The target is a HIT domain-containing protein from Bacillota, a member of a family named for its histidine triad motif. The binder is a minibinder of 77 residues, and its starting design comes in as a bundle of helices.

Target sequence: MDCIFCKIANGEIASDTVYEDDNFRVILDLSPASKGHMLILPKVHAGDITELSEDIAGKALVLAGKLGKAAMVGLGATGFNTLANTGESAGQTVFHCHIHVIPRYDDASSIVSWAPKTADKEEQKETAKKISESLR

Starting design: SEEEEKRELLEEIEEVLRRALRILERHRGDPDSPAAEEAGWDLLQLIYVVKEKYPDDEEAIRRLDRIADEFERRLNQ

Two helices carry the modelled interface. On helix 1, the binder's Leu9, Glu12 and Ile13 sit against the target's N-terminal stretch around Cys3, Ile4 and Ile13, with Glu12 also hydrogen bonding to the backbone of Ile4. Further along, Val16 meets the target's Val94, Arg19 lies over Thr93 and Phe95 and hydrogen bonds to the backbone of Thr93, and Arg22 and Arg26 both form salt bridges with Glu88. Helix 2 covers the strands and the loop beside them. Its Trp41 fills a pocket lined by Ala33, His37, His100, Ile102 and Ile111, Asp42 hydrogen bonds to Thr93, Val94 and His98, and Gln45, Leu46 and Tyr48 spread over Phe5, Leu30 and their neighbors. Everything here, structures and binding outcomes alike, is computed; none of it has been measured at the bench.

The first round swaps leucine 43 to threonine, on helix 2. Leu43 has no lasting contact with the target to begin with. The predicted affinity of the variant, set against the running best, comes out behind, and the swap is dropped. The model no longer settles on a clear placement for the binder. Threonine is smaller and more polar than leucine, so the loss may lie in the binder's own packing, but the contacts don't show it.

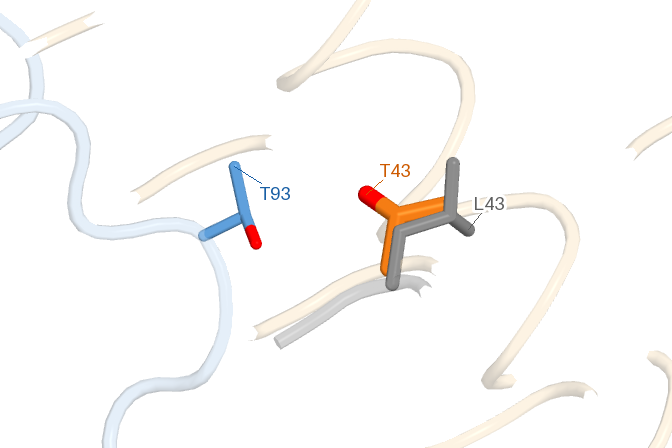
Close-up of leucine 43 to threonine, with the old side chain in gray, the new one in orange and the target's Thr93 in blue. The close-ups each come from a single predicted structure, whose polar contacts are dashed; the discussion ignores those that don't recur across predictions.

Next, valine 16 to glutamate, in the middle of helix 1. Val16 rests against the target's Val94, one greasy side chain on another. Entry valine 16 to glutamate — effect: strongly unfavorable for binding, by prediction. The starting design stays the running best. With glutamate in place the modelled complex loses its definite arrangement, probably because a charged group is poorly suited to a spot facing a hydrophobic valine.

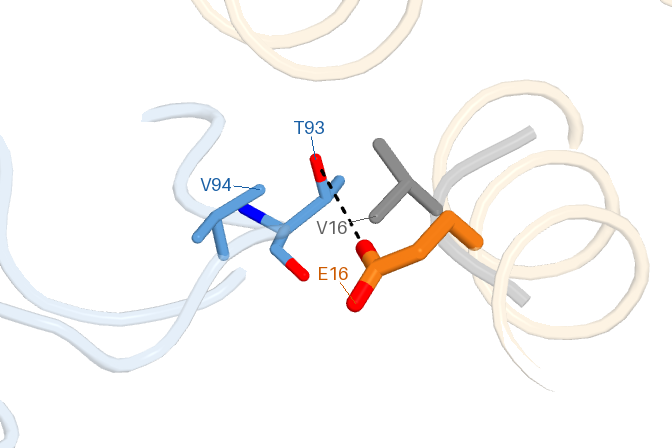
Close-up of valine 16 to glutamate, with the target's Thr93 and Val94.

The third round takes glutamine 45 to aspartate. Gln45, on helix 2, lies across the target's Phe5, Asp29, Leu30 and Leu39 and hydrogen bonds to the backbone of Leu30. It is through this swap that the binder is modified, and its predicted affinity for the target holds about steady, so nothing is carried forward. Asp45 now sits near Asp29, a meeting of like charges, but it keeps the hydrogen bond to the backbone of Leu30 and adds one to that of Ser31. Elsewhere, the binder's His27 reaches Ser89 and Asp32 forms a salt bridge with Lys117, while Asp42 loses its hydrogen bonds to the backbone of Thr93 and Val94. Gains and losses plausibly cancel.

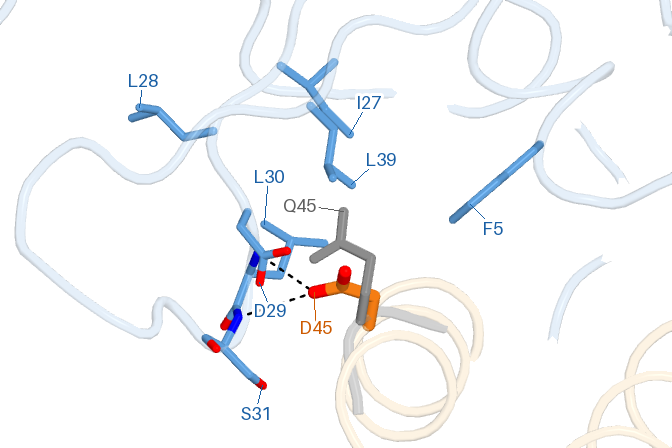
Close-up of glutamine 45 to aspartate, with the target's Phe5, Ile27, Leu28, Asp29, Leu30, Ser31 and Leu39.

Now aspartate 42 to tyrosine. Asp42 is the most heavily hydrogen-bonded residue of helix 2: it bonds to the backbone of the target's Thr93 and Val94 and to the side chains of Thr93 and His98. The predicted affinity of the tyrosine variant, set against the running best, comes out far behind, and the swap is dropped. No settled complex emerges. Tyrosine is much larger and carries no negative charge, so it likely can't stand in for a compact acid here.

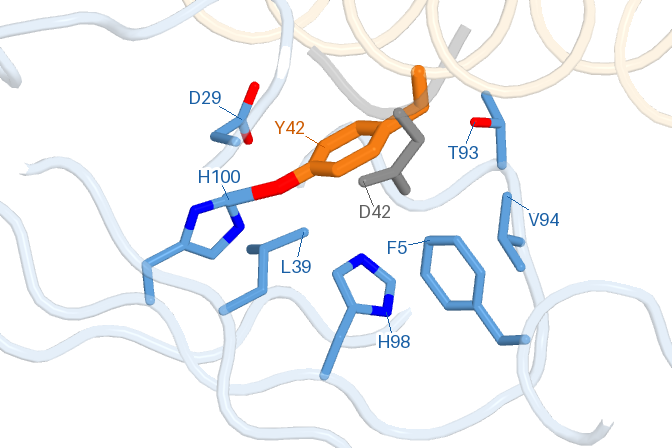
Close-up of aspartate 42 to tyrosine, with the target's Phe5, Asp29, Leu39, Thr93, Val94, His98 and His100.

Three swaps go in together in the following round: arginine 19 to tryptophan, aspartate 42 to threonine, and glutamate 52 to glutamine. Arg19 hydrogen bonds to the backbone of Thr93 and lies along Phe95, Asp42 holds the bonds just described, and Glu52 only grazes Leu30. Entry arginine 19 to tryptophan with aspartate 42 to threonine and glutamate 52 to glutamine — effect: strongly unfavorable for binding, as modelled. The running best is unchanged. The complex again has no reliable arrangement. Two of the three swaps remove a charged residue that bonds to the loop at Thr93, which may be the trouble, though the round can't say which swap does the damage.

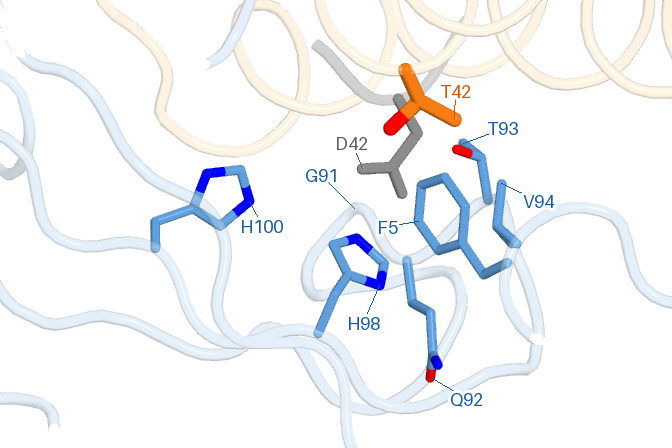
Close-up of aspartate 42 to threonine, with the target's Phe5, Gly91, Gln92, Thr93, Val94, His98 and His100.

On to the start of helix 2, and glutamate 38 to phenylalanine. Glu38 has a single hydrogen bond, to the target's Asn85. It is through this swap that the binder is modified, and its predicted affinity for the target rises by a large margin. Phe38 is carried forward in the new running best. The ring now lies against Leu83, Asn85, Gly91 and Val112. Nearby, Ala39 gains a backbone-to-backbone hydrogen bond with Gly91, and Asp32 hydrogen bonds to the backbone of Ala115; Asp42 gives up its packing against His98. The likely reason is that a large hydrophobic ring buries more against Leu83 and Val112 than a charged side chain can.

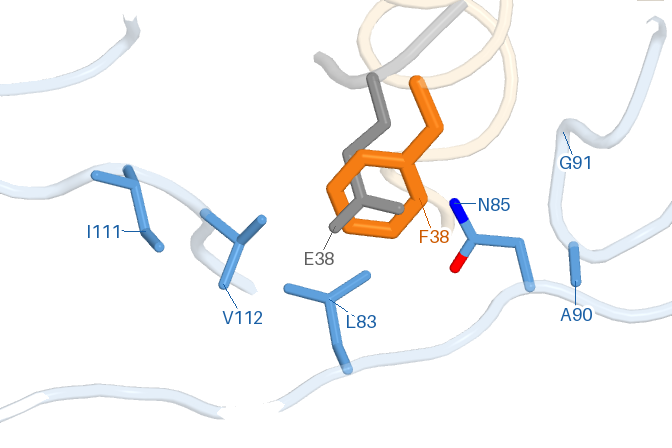
Close-up of glutamate 38 to phenylalanine, with the target's Leu83, Asn85, Ala90, Gly91, Ile111 and Val112.

The next swap is valine 49 to alanine, further down helix 2, where Val49 leans on the target's Ile8 and Leu30. The predicted affinity of the alanine variant, set against the running best, comes out plainly ahead, and Ala49 is carried forward. Its own contacts are thinner, just a light brush with Ile8, Ile13 and Leu30. Around it, the binder's Leu9 now meets Lys7 and Lys53 hydrogen bonds to the backbone of the target's Glu12, while the binder's Glu5 comes close to that same glutamate, like charge to like. Perhaps the smaller side chain lets the helix sit more comfortably, but the contacts alone don't settle it.

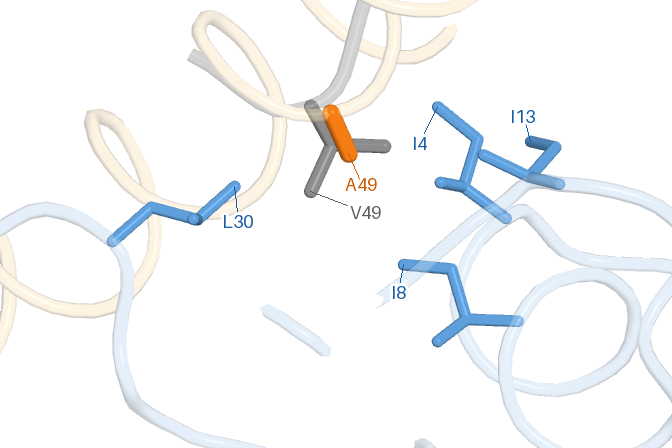
Close-up of valine 49 to alanine, with the target's Ile4, Ile8, Ile13 and Leu30.

Back on helix 1, glutamate 12 to tyrosine. The binder's Glu12 rests on Cys3 and Ile4 and hydrogen bonds to the backbone of Ile4. Entry glutamate 12 to tyrosine — effect: predicted unfavorable for binding. The swap is not kept. Tyr12 still covers Cys3 and Ile4, but the hydrogen bond is gone, which is a fair candidate for the loss. The close approach of the binder's Glu5 to the target's Glu12 also disappears, and that evidently doesn't make up for it.

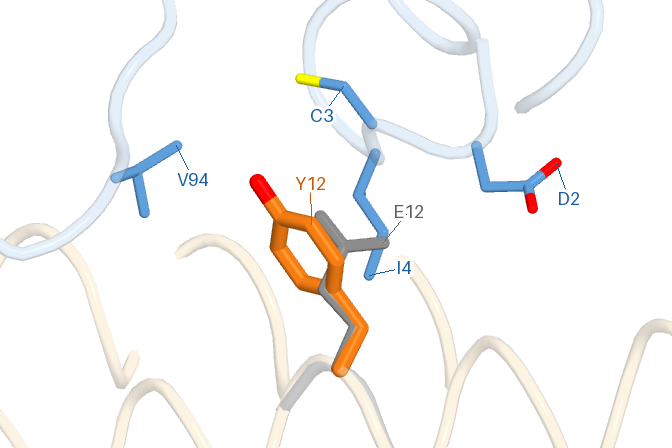
Close-up of glutamate 12 to tyrosine, with the target's Asp2, Cys3, Ile4 and Val94.

Aspartate 42 to tyrosine comes round again, this time with Phe38 and Ala49 in the background. Asp42 still has its hydrogen bonds to Thr93, Val94 and His98. It is through this swap that the binder is modified, and its predicted affinity for the target falls steeply, so the running best stands. The model again finds no dependable placement. The new background doesn't rescue the swap, which fits the idea that this spot calls for a small, charged side chain.

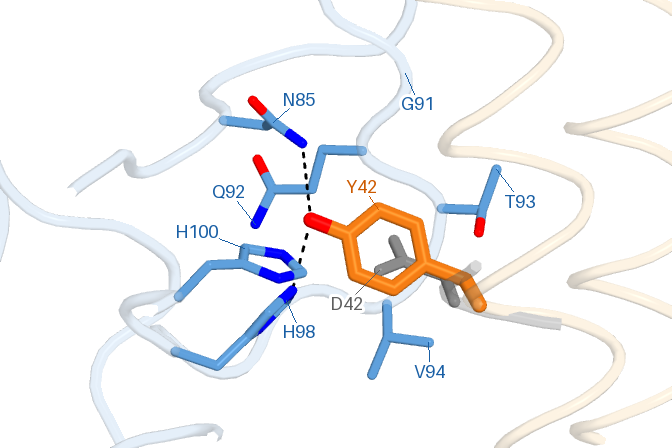
Close-up of aspartate 42 to tyrosine in the later background, with the target's Asn85, Gly91, Gln92, Thr93, Val94, His98 and His100.

In the loop between the two helices, aspartate 32 goes to glutamate. Asp32 hydrogen bonds to the backbone of the target's Ala115. The predicted affinity of the glutamate variant, set against the running best, comes out about even, and aspartate stays. Glu32 rests against Ala115 without the hydrogen bond. The charge is the same and the side chain only one carbon longer, so a small effect is no surprise.

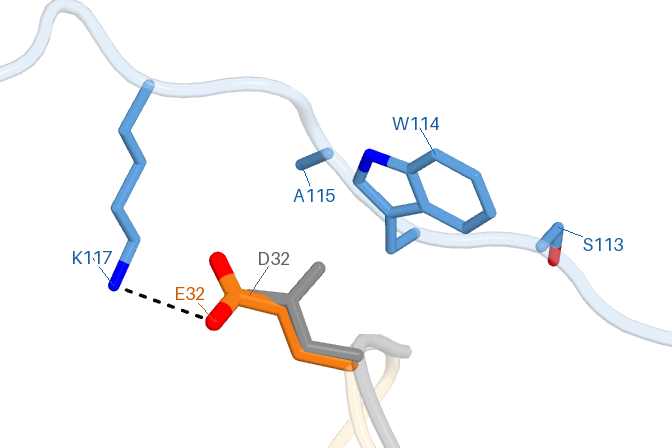
Close-up of aspartate 32 to glutamate, with the target's Ser113, Trp114, Ala115 and Lys117.

Then alanine 20 to methionine, on helix 1. Ala20 has only a faint contact with Thr93. Entry alanine 20 to methionine — effect: unfavorable for binding, by prediction. The swap is dropped. Met20 touches Thr93 just as faintly, and a few contacts even appear elsewhere: Val16 on Thr93, Ala35 on Ala90, Ala49 on Ile8. So the contacts don't explain the drop; the extra bulk may be hard to accommodate at this position.

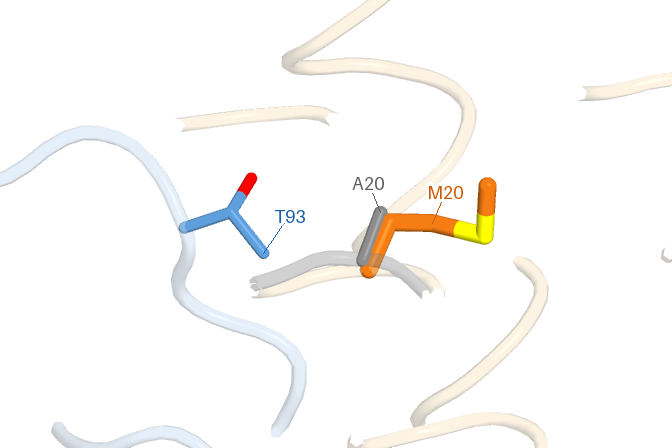
Close-up of alanine 20 to methionine, with the target's Thr93.

Another three-part round: isoleucine 13 to asparagine, proline 31 to glutamine, and tryptophan 41 to tyrosine. The binder's Ile13 sits on Ile4, Pro31 skims Ser113, and Trp41 fills the pocket of Ala33, His37, His100, Ile102 and Ile111. It is through these three swaps together that the binder is modified, and its predicted affinity for the target falls a long way. None is kept. Asn13 hardly reaches Ile4, Gln31 has no lasting contact, and Tyr41 holds on to Ala33 and His37 but loses His100, Ile102 and Ile111. Lost hydrophobic contact is the likely theme, though the shares can't be separated.

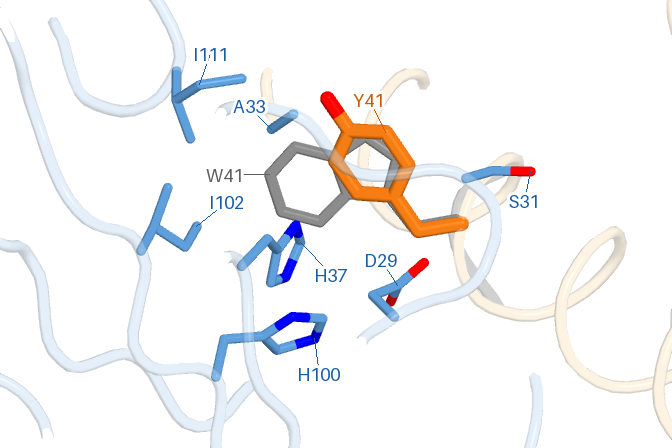
Close-up of tryptophan 41 to tyrosine, with the target's Asp29, Ser31, Ala33, His37, His100, Ile102 and Ile111.

Near the end of helix 2, glutamate 52 goes to leucine. Glu52 just grazes the target's Leu30. The predicted affinity of the leucine variant, set against the running best, comes out about level, and glutamate stays for now. Leu52 does settle more firmly on Leu30, as one hydrophobic side chain on another should, but that added contact brings no clear predicted gain.

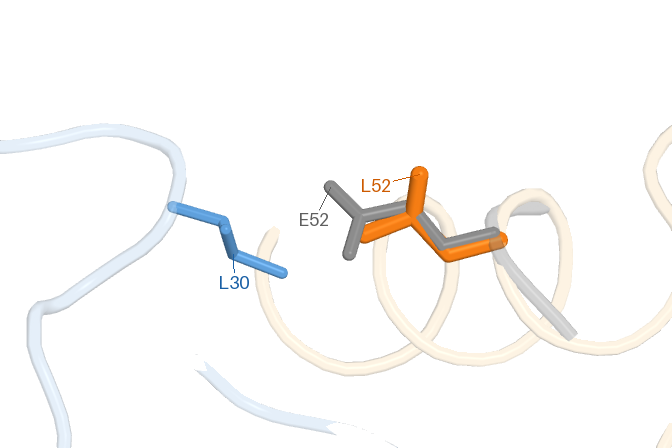
Close-up of glutamate 52 to leucine, with the target's Leu30.

The next round combines arginine 26 to histidine, leucine 44 to methionine, and alanine 49 to serine. Arg26 has its salt bridge with Glu88, Leu44 rests on Ser31, and Ala49 lightly brushes Ile8, Ile13 and Leu30. Entry arginine 26 to histidine with leucine 44 to methionine and alanine 49 to serine — effect: about neutral for binding, as predicted. The running best stays as it is. His26 keeps a hydrogen bond to Glu88, Met44 touches Ser31 more lightly, and Ser49 makes the same light contacts as alanine. The substitutes keep much of what was there, which may be why little moves, although opposing effects could hide inside the bundle.

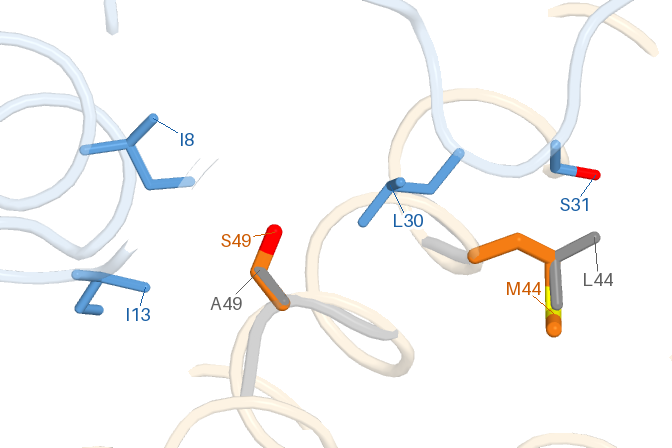
Close-up of leucine 44 to methionine and alanine 49 to serine, with the target's Ile8, Ile13, Leu30 and Ser31.

Glutamate 12 to tyrosine returns, now alongside proline 31 to valine and leucine 46 to histidine. Glu12 has its contacts with Cys3 and Ile4 and its hydrogen bond to the backbone of Ile4, Pro31 skims Ser113, and Leu46 lies on Ile4, Phe5 and Val94. It is through this trio that the binder is modified, and its predicted affinity for the target falls. The trio is dropped. Tyr12 adds Met1 to its neighbors but again lacks the hydrogen bond. His46 keeps all of leucine's contacts, and Val31 has none that last. Asp42, though unchanged, loses its hydrogen bonds to Thr93 and Val94. Lost polar contacts are a reasonable explanation, but no single swap can be blamed.

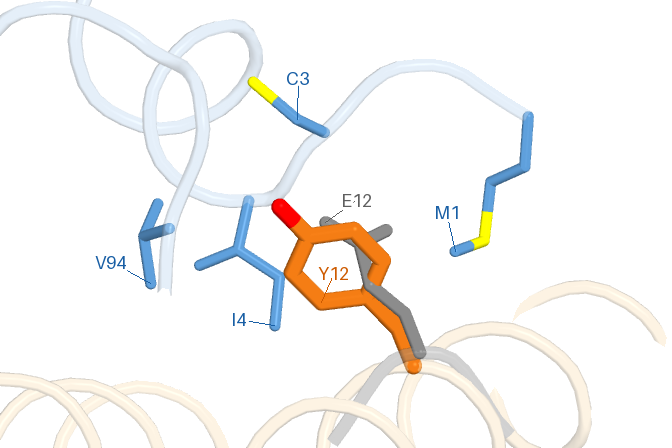
Close-up of glutamate 12 to tyrosine in the three-swap variant, with the target's Met1, Cys3, Ile4 and Val94.

A very small change follows: tyrosine 48 to phenylalanine, which removes one hydroxyl. Tyr48 lies on Leu30 and Ser31. The predicted affinity of the phenylalanine variant, set against the running best, comes out about even, and tyrosine stays. Phe48 rests on the same two residues. The aromatic ring seems to supply the contact, with the hydroxyl adding little.

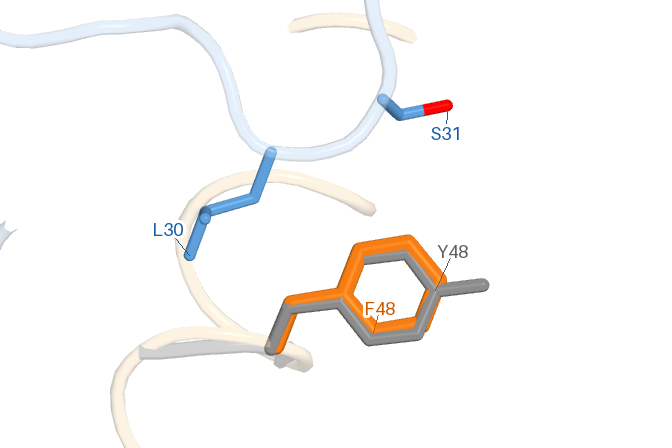
Close-up of tyrosine 48 to phenylalanine, with the target's Leu30 and Ser31.

Helix 1 again, with isoleucine 23 to tyrosine. Ile23 sits on the target's Glu88 and Gly91. Entry isoleucine 23 to tyrosine — effect: unfavorable for binding in the model. Isoleucine is retained. Tyr23 shifts to Ala90 and Gly91, and the surroundings change with it: Ala39 loses its backbone hydrogen bond with Gly91, and Asp42 loses its bond to the backbone of Thr93. The bulkier ring probably disturbs a close fit beside Gly91.

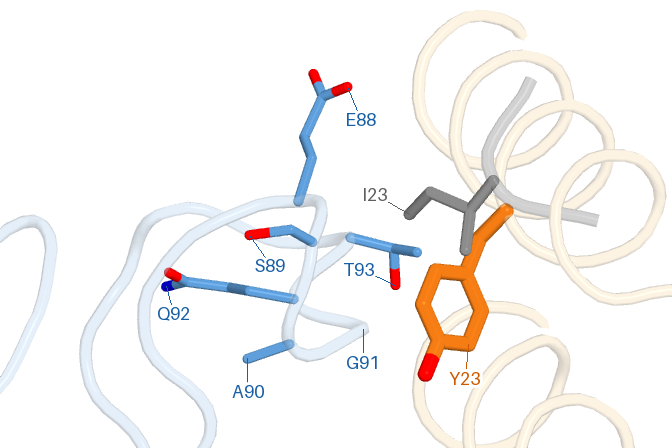
Close-up of isoleucine 23 to tyrosine, with the target's Glu88, Ser89, Ala90, Gly91, Gln92 and Thr93.

Three swaps on helix 2 come next: leucine 46 to valine, glutamate 52 to arginine, and lysine 53 to glutamate. Leu46 covers Ile4, Phe5 and Val94, Glu52 grazes Leu30, and Lys53 lies on the target's Ile13 and hydrogen bonds to the backbone of the target's Glu12. It is through these swaps that the binder is modified, and its predicted affinity for the target plainly rises. All three are carried forward. Val46 keeps Ile4 and Phe5 but lets go of Val94. Arg52 forms a salt bridge with Asp16 and lies on Leu30, and Glu53 stays on Ile13 while hydrogen bonding to the backbone of Ala14. The new pairing of opposite charges at Asp16 is an attractive explanation, but the three arrive together and the credit can't be divided.

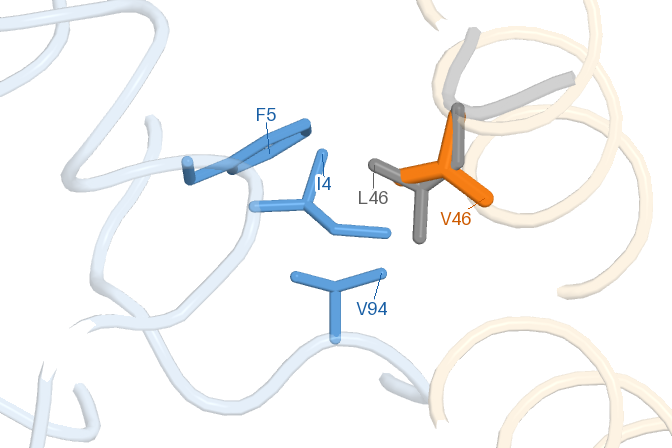
Close-up of leucine 46 to valine, with the target's Ile4, Phe5 and Val94.

Aspartate 42 is swapped once more, now to histidine. It still hydrogen bonds to the backbone of Thr93 and Val94 and to the side chains of Thr93 and His98. The predicted affinity of the histidine variant, set against the running best, comes out far behind, and aspartate stays. The model loses its clear placement of the binder. Histidine can form hydrogen bonds, but it is larger and lacks aspartate's negative charge, which is probably what this site misses.

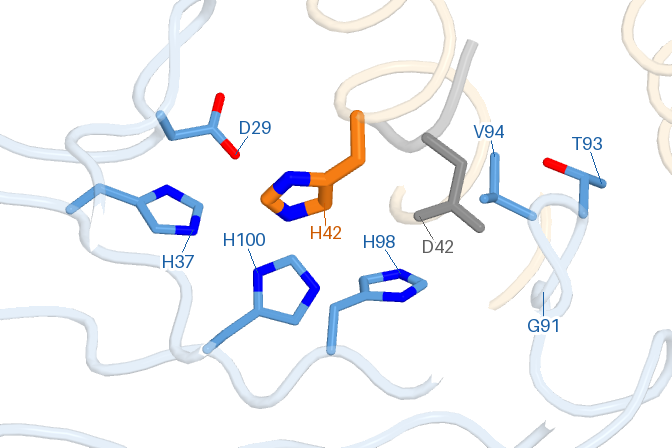
Close-up of aspartate 42 to histidine, with the variant laid onto the earlier design's pose and the target's Asp29, His37, Gly91, Thr93, Val94, His98 and His100.

The overall best is therefore the design carrying Phe38, Val46, Ala49, Arg52 and Glu53, predicted to bind far better than the start.

Final design: SEEEEKRELLEEIEEVLRRALRILERHRGDPDSPAAEFAGWDLLQVIYAVKREYPDDEEAIRRLDRIADEFERRLNQ

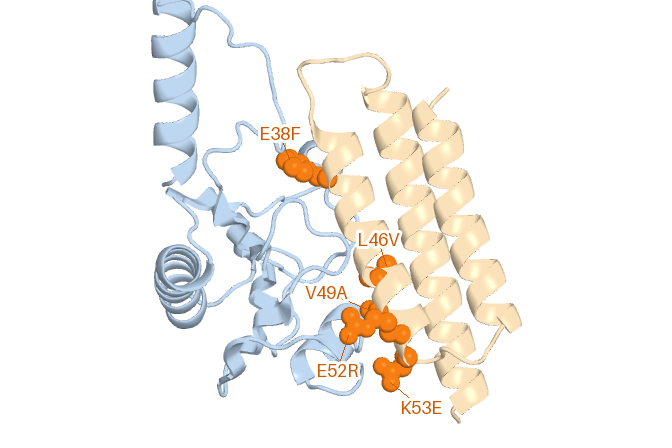
The whole final complex, with the target in pale blue, the binder in pale orange, and the side chains that differ from the start as orange spheres.

What the predictions favor is a binder that lays two helices over this face and matches each patch in kind. Position 42 is the strictest: keep aspartate to bond with Thr93, Val94 and His98. Tyrosine, tried twice, and histidine are each predicted to be far worse, and threonine fares no better in a bundle. Position 38 wants a large hydrophobic ring against Leu83, Gly91 and Val112, the clearest single gain seen. Trp41 is best left filling its pocket, since tyrosine reaches less of it, though that evidence comes from a bundle.

On helix 1, position 16 needs a hydrophobic side chain facing Val94 and should avoid negative charge. Glu12 earns its place, probably through its bond to the backbone of Ile4; tyrosine there does worse alone and in company. Ile23 and Ala20 are better not enlarged to tyrosine and methionine. Arg22 and Arg26 both pair with Glu88, although histidine at 26 is tolerated within a neutral bundle. Leu43 is worth keeping even without a target contact of its own.

Toward the end of helix 2, small suits position 49, where alanine is favored over valine. Valine at 46, arginine at 52 near Asp16 and glutamate at 53 are favored as a set, with their separate shares unknown. Positions 32, 45 and 48 are more forgiving: glutamate, aspartate and phenylalanine there, respectively, change little in the predictions.